# Nanobody design against 4a-hydroxytetrahydrobiopterin dehydratase

Target, from Alphaproteobacteria: MESGSSSVLPPGWSGDERRIAKIFTFASFPQAIAFMVEVAFFCEAANHHPDWTNTYRRVSVELTTHDAGRVTEKDLRLARHMDEVHGRLTGR

Starting nanobody, numbered sequentially: QVQLQESGGGVVGPGGSLRLACAFSGRTISEYNMAWFRQTPGEERDFVAAISWSGGIISYGDFVEGRFTITRDNAKNTVNLQMNFLKPEDTADYYCAARHHNQPVFEYPYWGQGTQVTVSS

A model of the two together, with the target as the first chain:
């Protein structure tokens, strides 16, 4: 397909066709942990998991679909879910 | 070696528009993910926009809210940032950055020297 169309990532996400990433920042360490715990339930249900690291009030996330070697809809759904959880926990 | 040069900055009133350009040289832009960042003195750089090497993936920072559009022109070795509905908080130095699509890290190793955008009433 040579349509030249582009996909716009959810706000705050960056990357390319191989992987996407975002850094989430929280008001406290417990809030960062709560974010990861809530997202973990979604990951288990979707059987799709991020590469992520928590450092104090930050959670650094990378998403890709390893067996496809690229970003797929599974990654985009998880990205949107993370944004929803983050917005709820931080009030935006 | 990769070299980046921004242009198009200037002074504009609130609600105005500017179009930034980034000239890419030294290598072929088609293999690079391109991005714009901005910075005010004493603060960390803020992510503004990025467009993947193929042009298939575009991303924007949270604060952009649909006001900016990033595009690339591989034939001209340029990337552009159309900025509309500018606000005083958009005042910053704007930097073009590049990352080869094969690099495994988020960070951009190549940066321009910046172009100043000032939004004032």
């Amino acid at each position: 397909m040579e349509s030249g169309s582009s996909s716009v990532l959810p706000p705050g996400w960056s990357g390319d066709e191989r992987r996407i990433a975002k850094i989430f920042t929280f008001a406290s360490f417990p809030q960062a942990i709560a974010f990861m715990v809530e997202v973990a339930f979604f990951c288990e249900a979707a059987n799709h998991h991020p590469d992520w690291t928590n450092t104090y009030r930050r959670v650094s996330v990378e998403l890709t679909t390893h067996d496809a070697g690229r970003v797929t809809e599974k990654d985009l759904r998880l990205a949107r879910h993370m944004d929803e959880v983050h917005g709820r926990l931080t009030g935006r | 070696q990769v070299q980046l040069q921004e242009s198009g900055g200037g002074v504009v009133g609130p609600g105005g528009s500017l179009r930034l350009a980034c000239a890419f040289s030294g290598r072929t832009i088609s293999e690079y993910n391109m991005a714009w960042f901005r910075q005010t003195p004493g603060e960390e750089r803020d992510f503004v926009a990025a467009i993947s090497w193929s042009g298939g993936i575009i991303s924007y920072g949270d604060f952009v809210e649909g006001r900016f559009t990033i595009t690339r022109d591989n034939a001209k070795n340029t990337v552009n940032l159309q900025m509309n509905f500018l606000k005083p908080e958009d005042t910053a130095d704007y930097y073009c950055a590049a990352r080869h699509h094969n690099q495994p890290v988020f960070e951009y190793p190549y940066w321009g020297q910046g172009t100043q955008v000032t939004v004032s009433s």

Nothing here is measured: all structures and effects on binding are a model's predictions.

## The CDR2 face

Step 1. Binder Ser59 rests on target Leu9 and hydrogen-bonds to the target's Trp13 backbone. Does S59W affect binding relative to the parent, the best design so far?

Result: It seems to: predicted binding weakens greatly, and the model cannot place the variant reliably. The indole probably crowds a spot suited to a small hydroxyl.

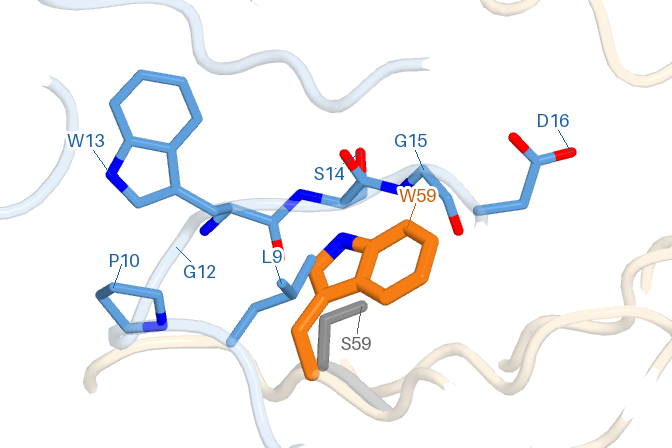
S59W overlaid on the parent's pose near target Leu9 and Trp13, with the old side chain gray, the new orange and the target blue. Only one of the repeated predictions is pictured each time, with dashes for its possible hydrogen bonds; a bond that most other predictions lack is treated as absent in the text.

Step 2. Binder Ser54 hydrogen-bonds to target Glu17. Is S54D at least as good as the parent?

Result: No, it is predicted to fall short, and its pose is uncertain. The new carboxylate likely repels target Glu17.

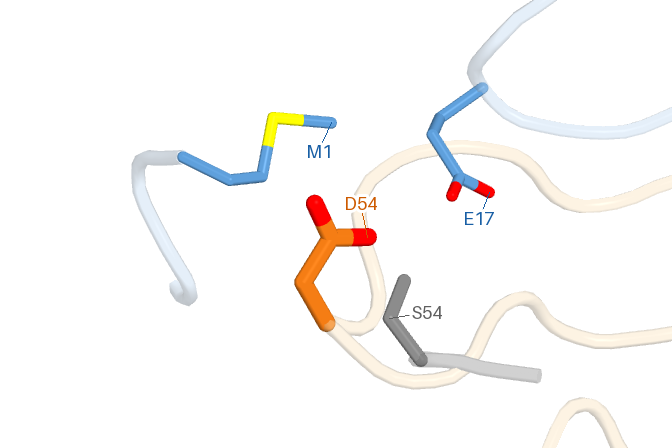
S54D with target Met1 and Glu17.

Step 3. Binder Ser52 touches target Asp16 and hydrogen-bonds to Glu17, while binder Val105 grazes target Arg19. Does S52E/V105G gain or lose affinity?

Result: It loses much predicted affinity, with no dependable pose. Glutamate beside two target acids is a plausible cause, though removing the valine side chain may also matter.

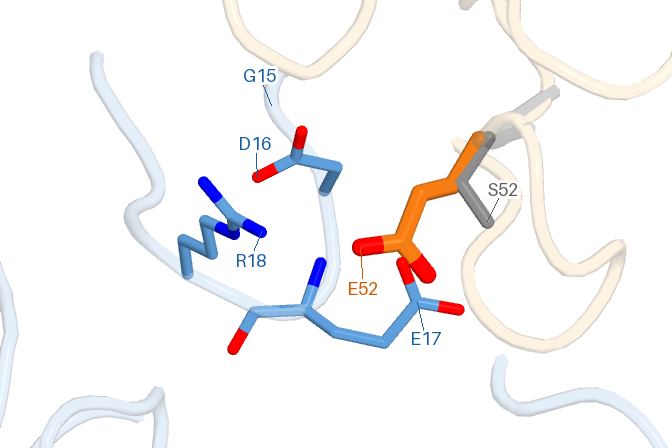
S52E overlaid on the parent's pose near target Asp16 and Glu17.

Step 4. Binder Ile57 lies against target Leu9, Asp16 and Glu17, and binder Phe106 against target Ala21. Does binding go down with I57M/F106Y?

Result: Yes, predicted binding goes down, and no clear pose emerges. Either flexible methionine or tyrosine's added hydroxyl could disturb the packing.

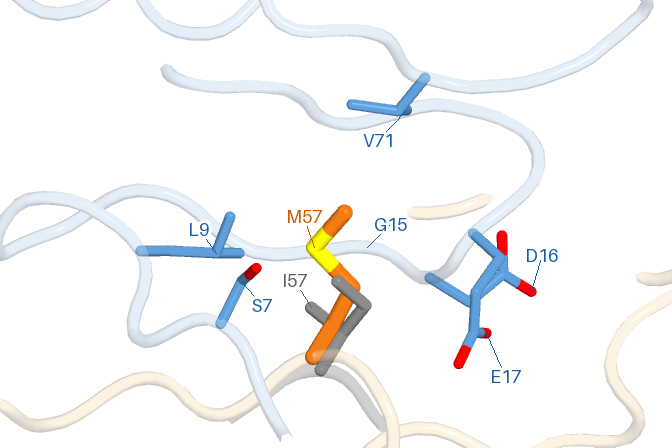
I57M with target Leu9, Asp16 and Glu17.

## CDR1 and CDR2 together

Step 5. Binder Asn33 and Ser54 hydrogen-bond to target Asp16 and Glu17, respectively. Is N33S/S54T beneficial, detrimental or neutral?

Result: Beneficial, by prediction, and it becomes the parent. Binder Ser33 only brushes target Asp16, but Thr54 keeps the bond to Glu17 and adds packing, perhaps through its methyl. In CDR3, the Gln103 backbone now bonds to target Arg18, and Val105 meets target Gly15. Neither replacement can be credited alone.

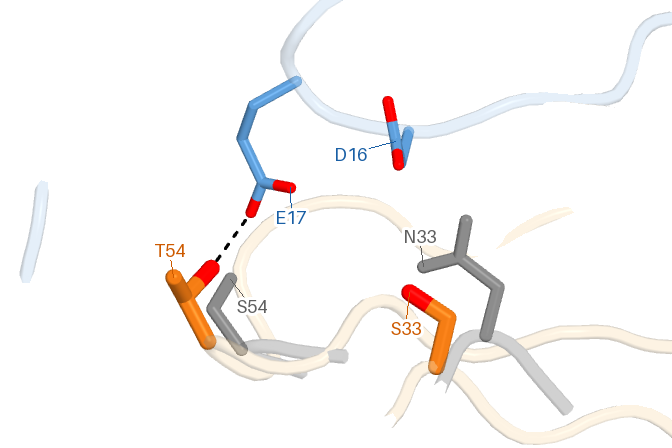
N33S/S54T with target Asp16 and Glu17.

Step 6. Binder Ser33 sits lightly against target Asp16. Binder Ile58 pairs its backbone with target Ser7 and Leu9 and leans on Val8. Should S33D/I58V be prioritized?

Result: No, predicted binding falls steeply, and the pose becomes unreliable. Aspartate facing target Asp16 suggests repulsion, although the shorter valine may contribute.

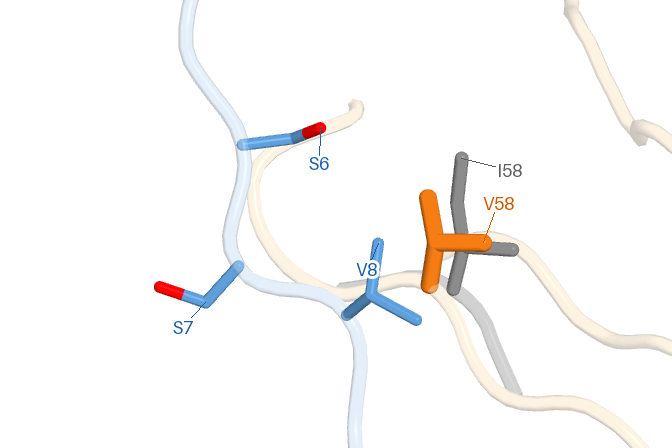
I58V with target Ser6, Ser7 and Val8.

Step 7. Binder Ser52 still contacts target Asp16 and bonds to Glu17, which binder Trp53 now scarcely reaches. Does S52G/W53L affect binding?

Result: It seems to: predicted binding improves, making this the parent. Binder Gly52 makes little contact, but Leu53 packs against target Asp16 and Arg18. The binder backbone at 53, 54 and 55 bonds to target Glu17, and binder Ser33 bonds to target Asp16. Some packing on target Leu9, Ser14 and Glu17 is lost. Together, the smaller residues may let the loop wrap around that glutamate.

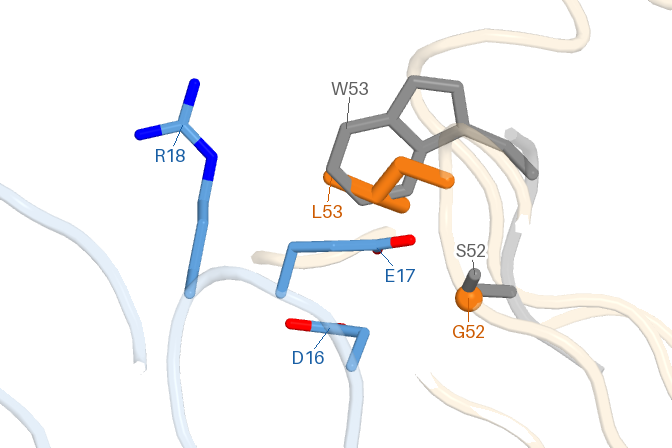
S52G/W53L with target Asp16, Glu17 and Arg18.

## CDR3 and its CDR2 neighbours

Step 8. In this parent, binder Gln103 bonds through its backbone to target Arg19. Does Q103R at least match the parent?

Result: Yes, it is predicted to surpass it and is carried forward. Binder Arg103 makes the same backbone bond, so the contacts do not explain the gain.

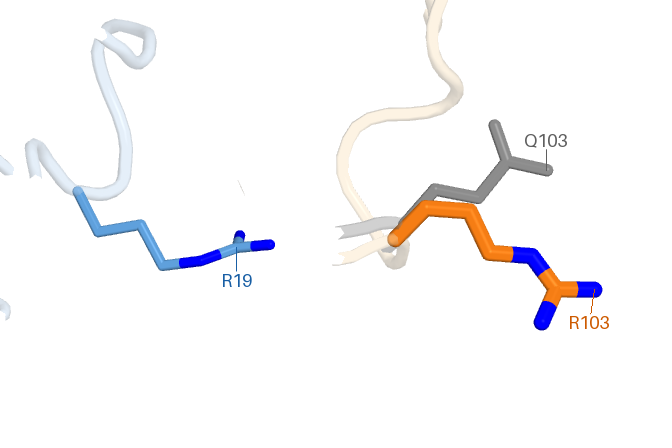
Q103R with target Arg19.

Step 9. Binder Leu53 packs against target Asp16 and Arg18, its backbone bonded to Glu17. Binder Arg99 forms a salt bridge with target Asp16 and lies near Arg19. Does L53D/R99K gain or lose affinity?

Result: Its predicted affinity drops sharply. Binder Lys99 keeps the bridge, and Asp53 forms one with target Arg18 but sits close to Glu17. Binder His101 loses its backbone bond to target Arg19. Repulsion and lost leucine packing may outweigh the new bridge, though the lysine could share responsibility.

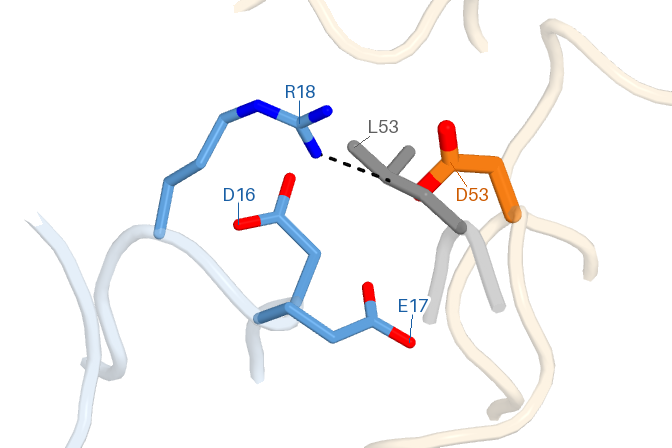
L53D with target Asp16, Glu17 and Arg18.

Step 10. Binder His101 packs against and hydrogen-bonds to target Arg18, and its backbone bonds to Arg19. Binder Tyr108 skims target Ser14. Does H101N/Y108L lower binding?

Result: Yes, predicted binding goes far down. Binder Asn101 retains only the backbone bond, Leu108 makes no lasting contact, and Leu53 leaves target Arg18. Uncovering that arginine may be costly, but the replacements are not tested separately.

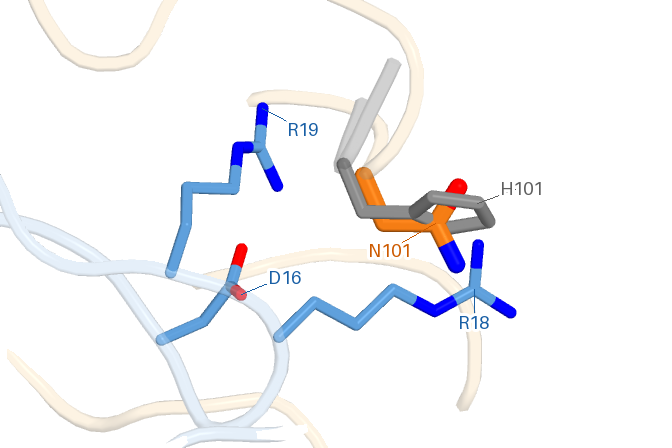
H101N with target Asp16, Arg18 and Arg19.

Step 11. Binder Ser59 still bonds to the target's Trp13 backbone. Is S59Q beneficial, detrimental or neutral?

Result: Detrimental, the model predicts. Glutamine keeps that bond, packs against target Leu9 and Ser14, and bonds to Ser14, yet binder Leu53 slips off target Asp16. As with tryptophan, extra bulk here may displace the loop.

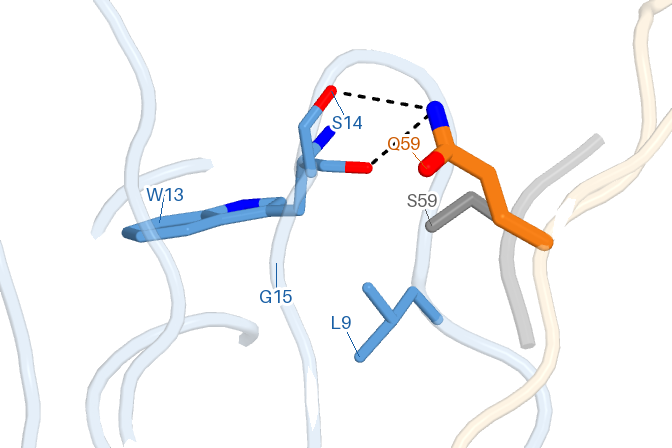
S59Q with target Leu9, Trp13 and Ser14.

Step 12. Binder Thr54 and Gly55 bond through their backbones to target Glu17, and the threonine adds a side-chain bond. Does T54I/G55S deserve priority?

Result: Not particularly; predicted binding is about unchanged, and the parent stays. Both backbone bonds survive, and isoleucine packing replaces the hydroxyl bond, though binder Ser33 loses its bond to target Asp16. The hydroxyl at 54 appears dispensable.

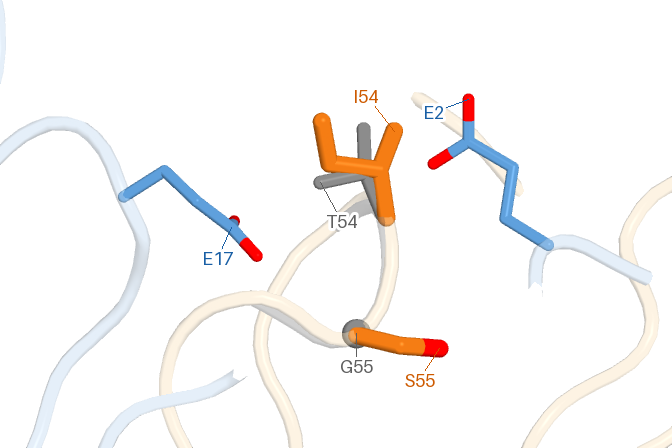
T54I/G55S with target Glu2 and Glu17.

Step 13. Binder His101 packs against and bonds to target Arg18, with a backbone bond to Arg19. Does H101Y affect binding?

Result: It doesn't appear to in the prediction, so histidine stays. Tyrosine loses the bond to target Arg18 but keeps the other contacts. A flat ring against the arginine may matter more than the hydrogen bond.

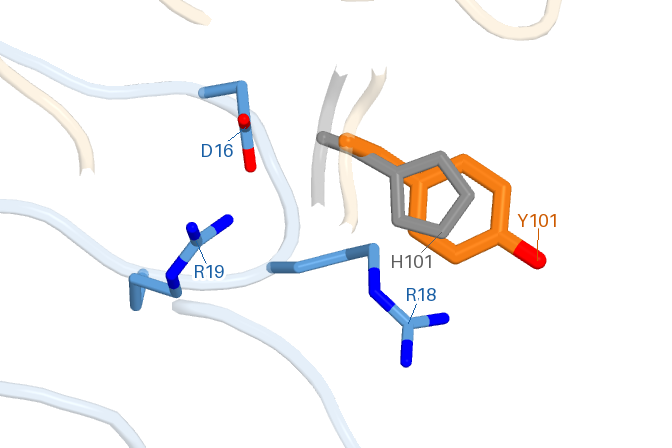
H101Y with target Asp16, Arg18 and Arg19.

Step 14. Binder Leu53 covers target Asp16 and Arg18 and bonds through its backbone to Glu17. Is L53N at least the parent's equal?

Result: No, it is predicted to fall far short. Asparagine keeps only the backbone bond, and binder Ser59 and Phe106 lose target Trp13 and Lys22, respectively. This lone, uncharged replacement suggests that leucine's nonpolar packing matters in itself.

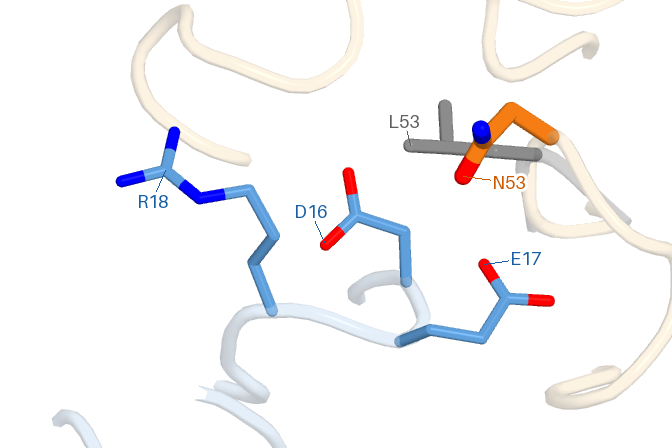
L53N with target Asp16, Glu17 and Arg18.

Step 15. Binder Ile58 pairs with the target's Ser7 and Leu9 backbone and touches Val8. Binder Val105 nestles among target Ser14, Gly15, Arg19 and Ala21. Does I58V/V105T gain or lose affinity?

Result: It loses predicted affinity. Binder Val58 preserves its contacts and adds target Ser6, whereas Thr105 only grazes target Arg19. Swapping a methyl for a hydroxyl may spoil that packing, but binder Tyr60 also leaves target Val8, among other shifts, so either replacement could contribute.

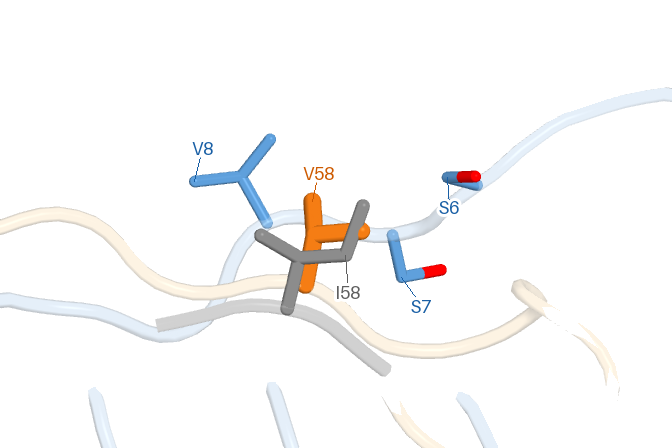
I58V beside target Ser6, Ser7 and Val8.

## The CDR3 tip

Step 16. Binder Asn102 has only glancing contact with target Arg19. Does binding go down with N102D?

Result: No, predicted binding stays about level, and the parent is kept. Aspartate also just brushes the arginine, apparently too peripheral to form a salt bridge.

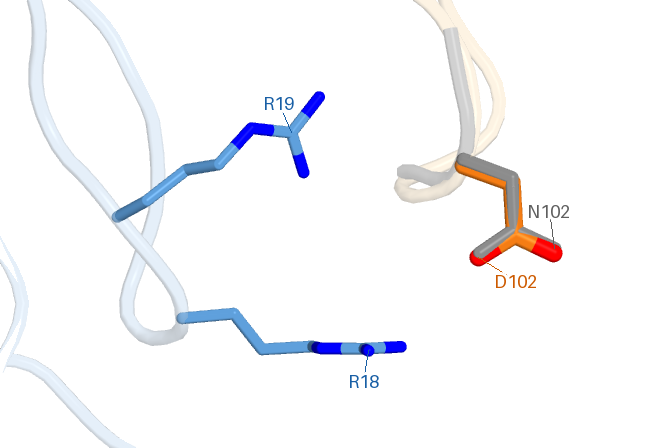
N102D with target Arg18 and Arg19.

Step 17. Binder Pro104 lightly touches target Arg19. Is P104R beneficial, detrimental or neutral?

Result: Strongly detrimental, by prediction. The arginine bridges to target Glu62 but approaches the positive Arg19. Binder Phe106 gains contacts, while Leu53 loses its packing and Ser59 its hydrogen bond. Repulsion, or the loss of proline's rigidity, may shift the whole interface.

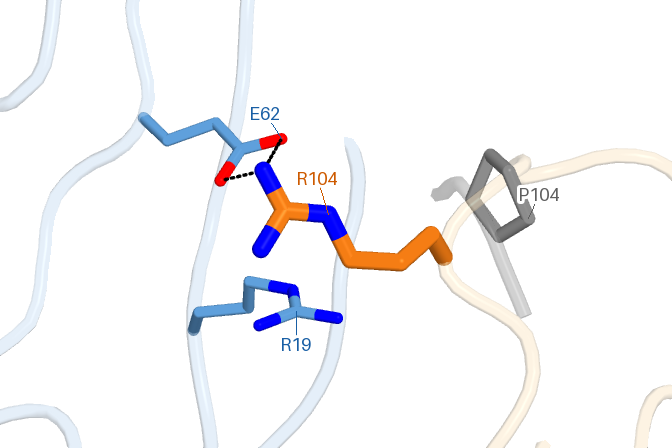
P104R with target Arg19 and Glu62.

## What the target wants

The best design comes from step 8 and carries N33S/S52G/W53L/S54T/Q103R. It is predicted to bind far better than the start, with moderate confidence in the modelled interface.

Final sequence: QVQLQESGGGVVGPGGSLRLACAFSGRTISEYSMAWFRQTPGEERDFVAAIGLTGGIISYGDFVEGRFTITRDNAKNTVNLQMNFLKPEDTADYYCAARHHNRPVFEYPYWGQGTQVTVSS

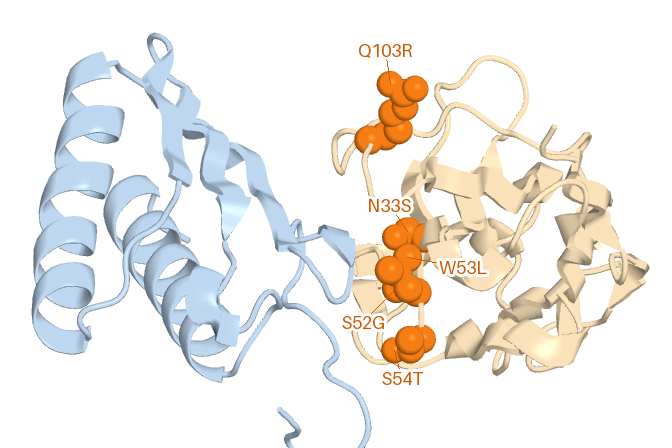
The final complex, with the target pale blue, the binder pale orange and side chains differing from the start as orange spheres.

In CDR2, the predictions favor a backbone that wraps target Glu17 from binder positions 53 to 57 and pairs with target Ser7 and Leu9. They favor glycine at 52 together with nonpolar leucine at 53, an uncharged residue at 54, the original isoleucines at 57 and 58, and a small serine at 59. Binder Ser33 and Arg99 supply a hydrogen bond and a salt bridge to target Asp16.

In CDR3, they favor a ring at 101 against target Arg18, arginine at 103 and proline at 104. Nonpolar Val105 and Phe106 cover the target's strands around Ser14 and Ala21.

The predictions argue against acids near target Asp16 and Glu17, polar residues at binder 53, bulk at 59 and arginine at 104. A new salt bridge or extra contacts do not guarantee better predicted binding when existing packing is lost.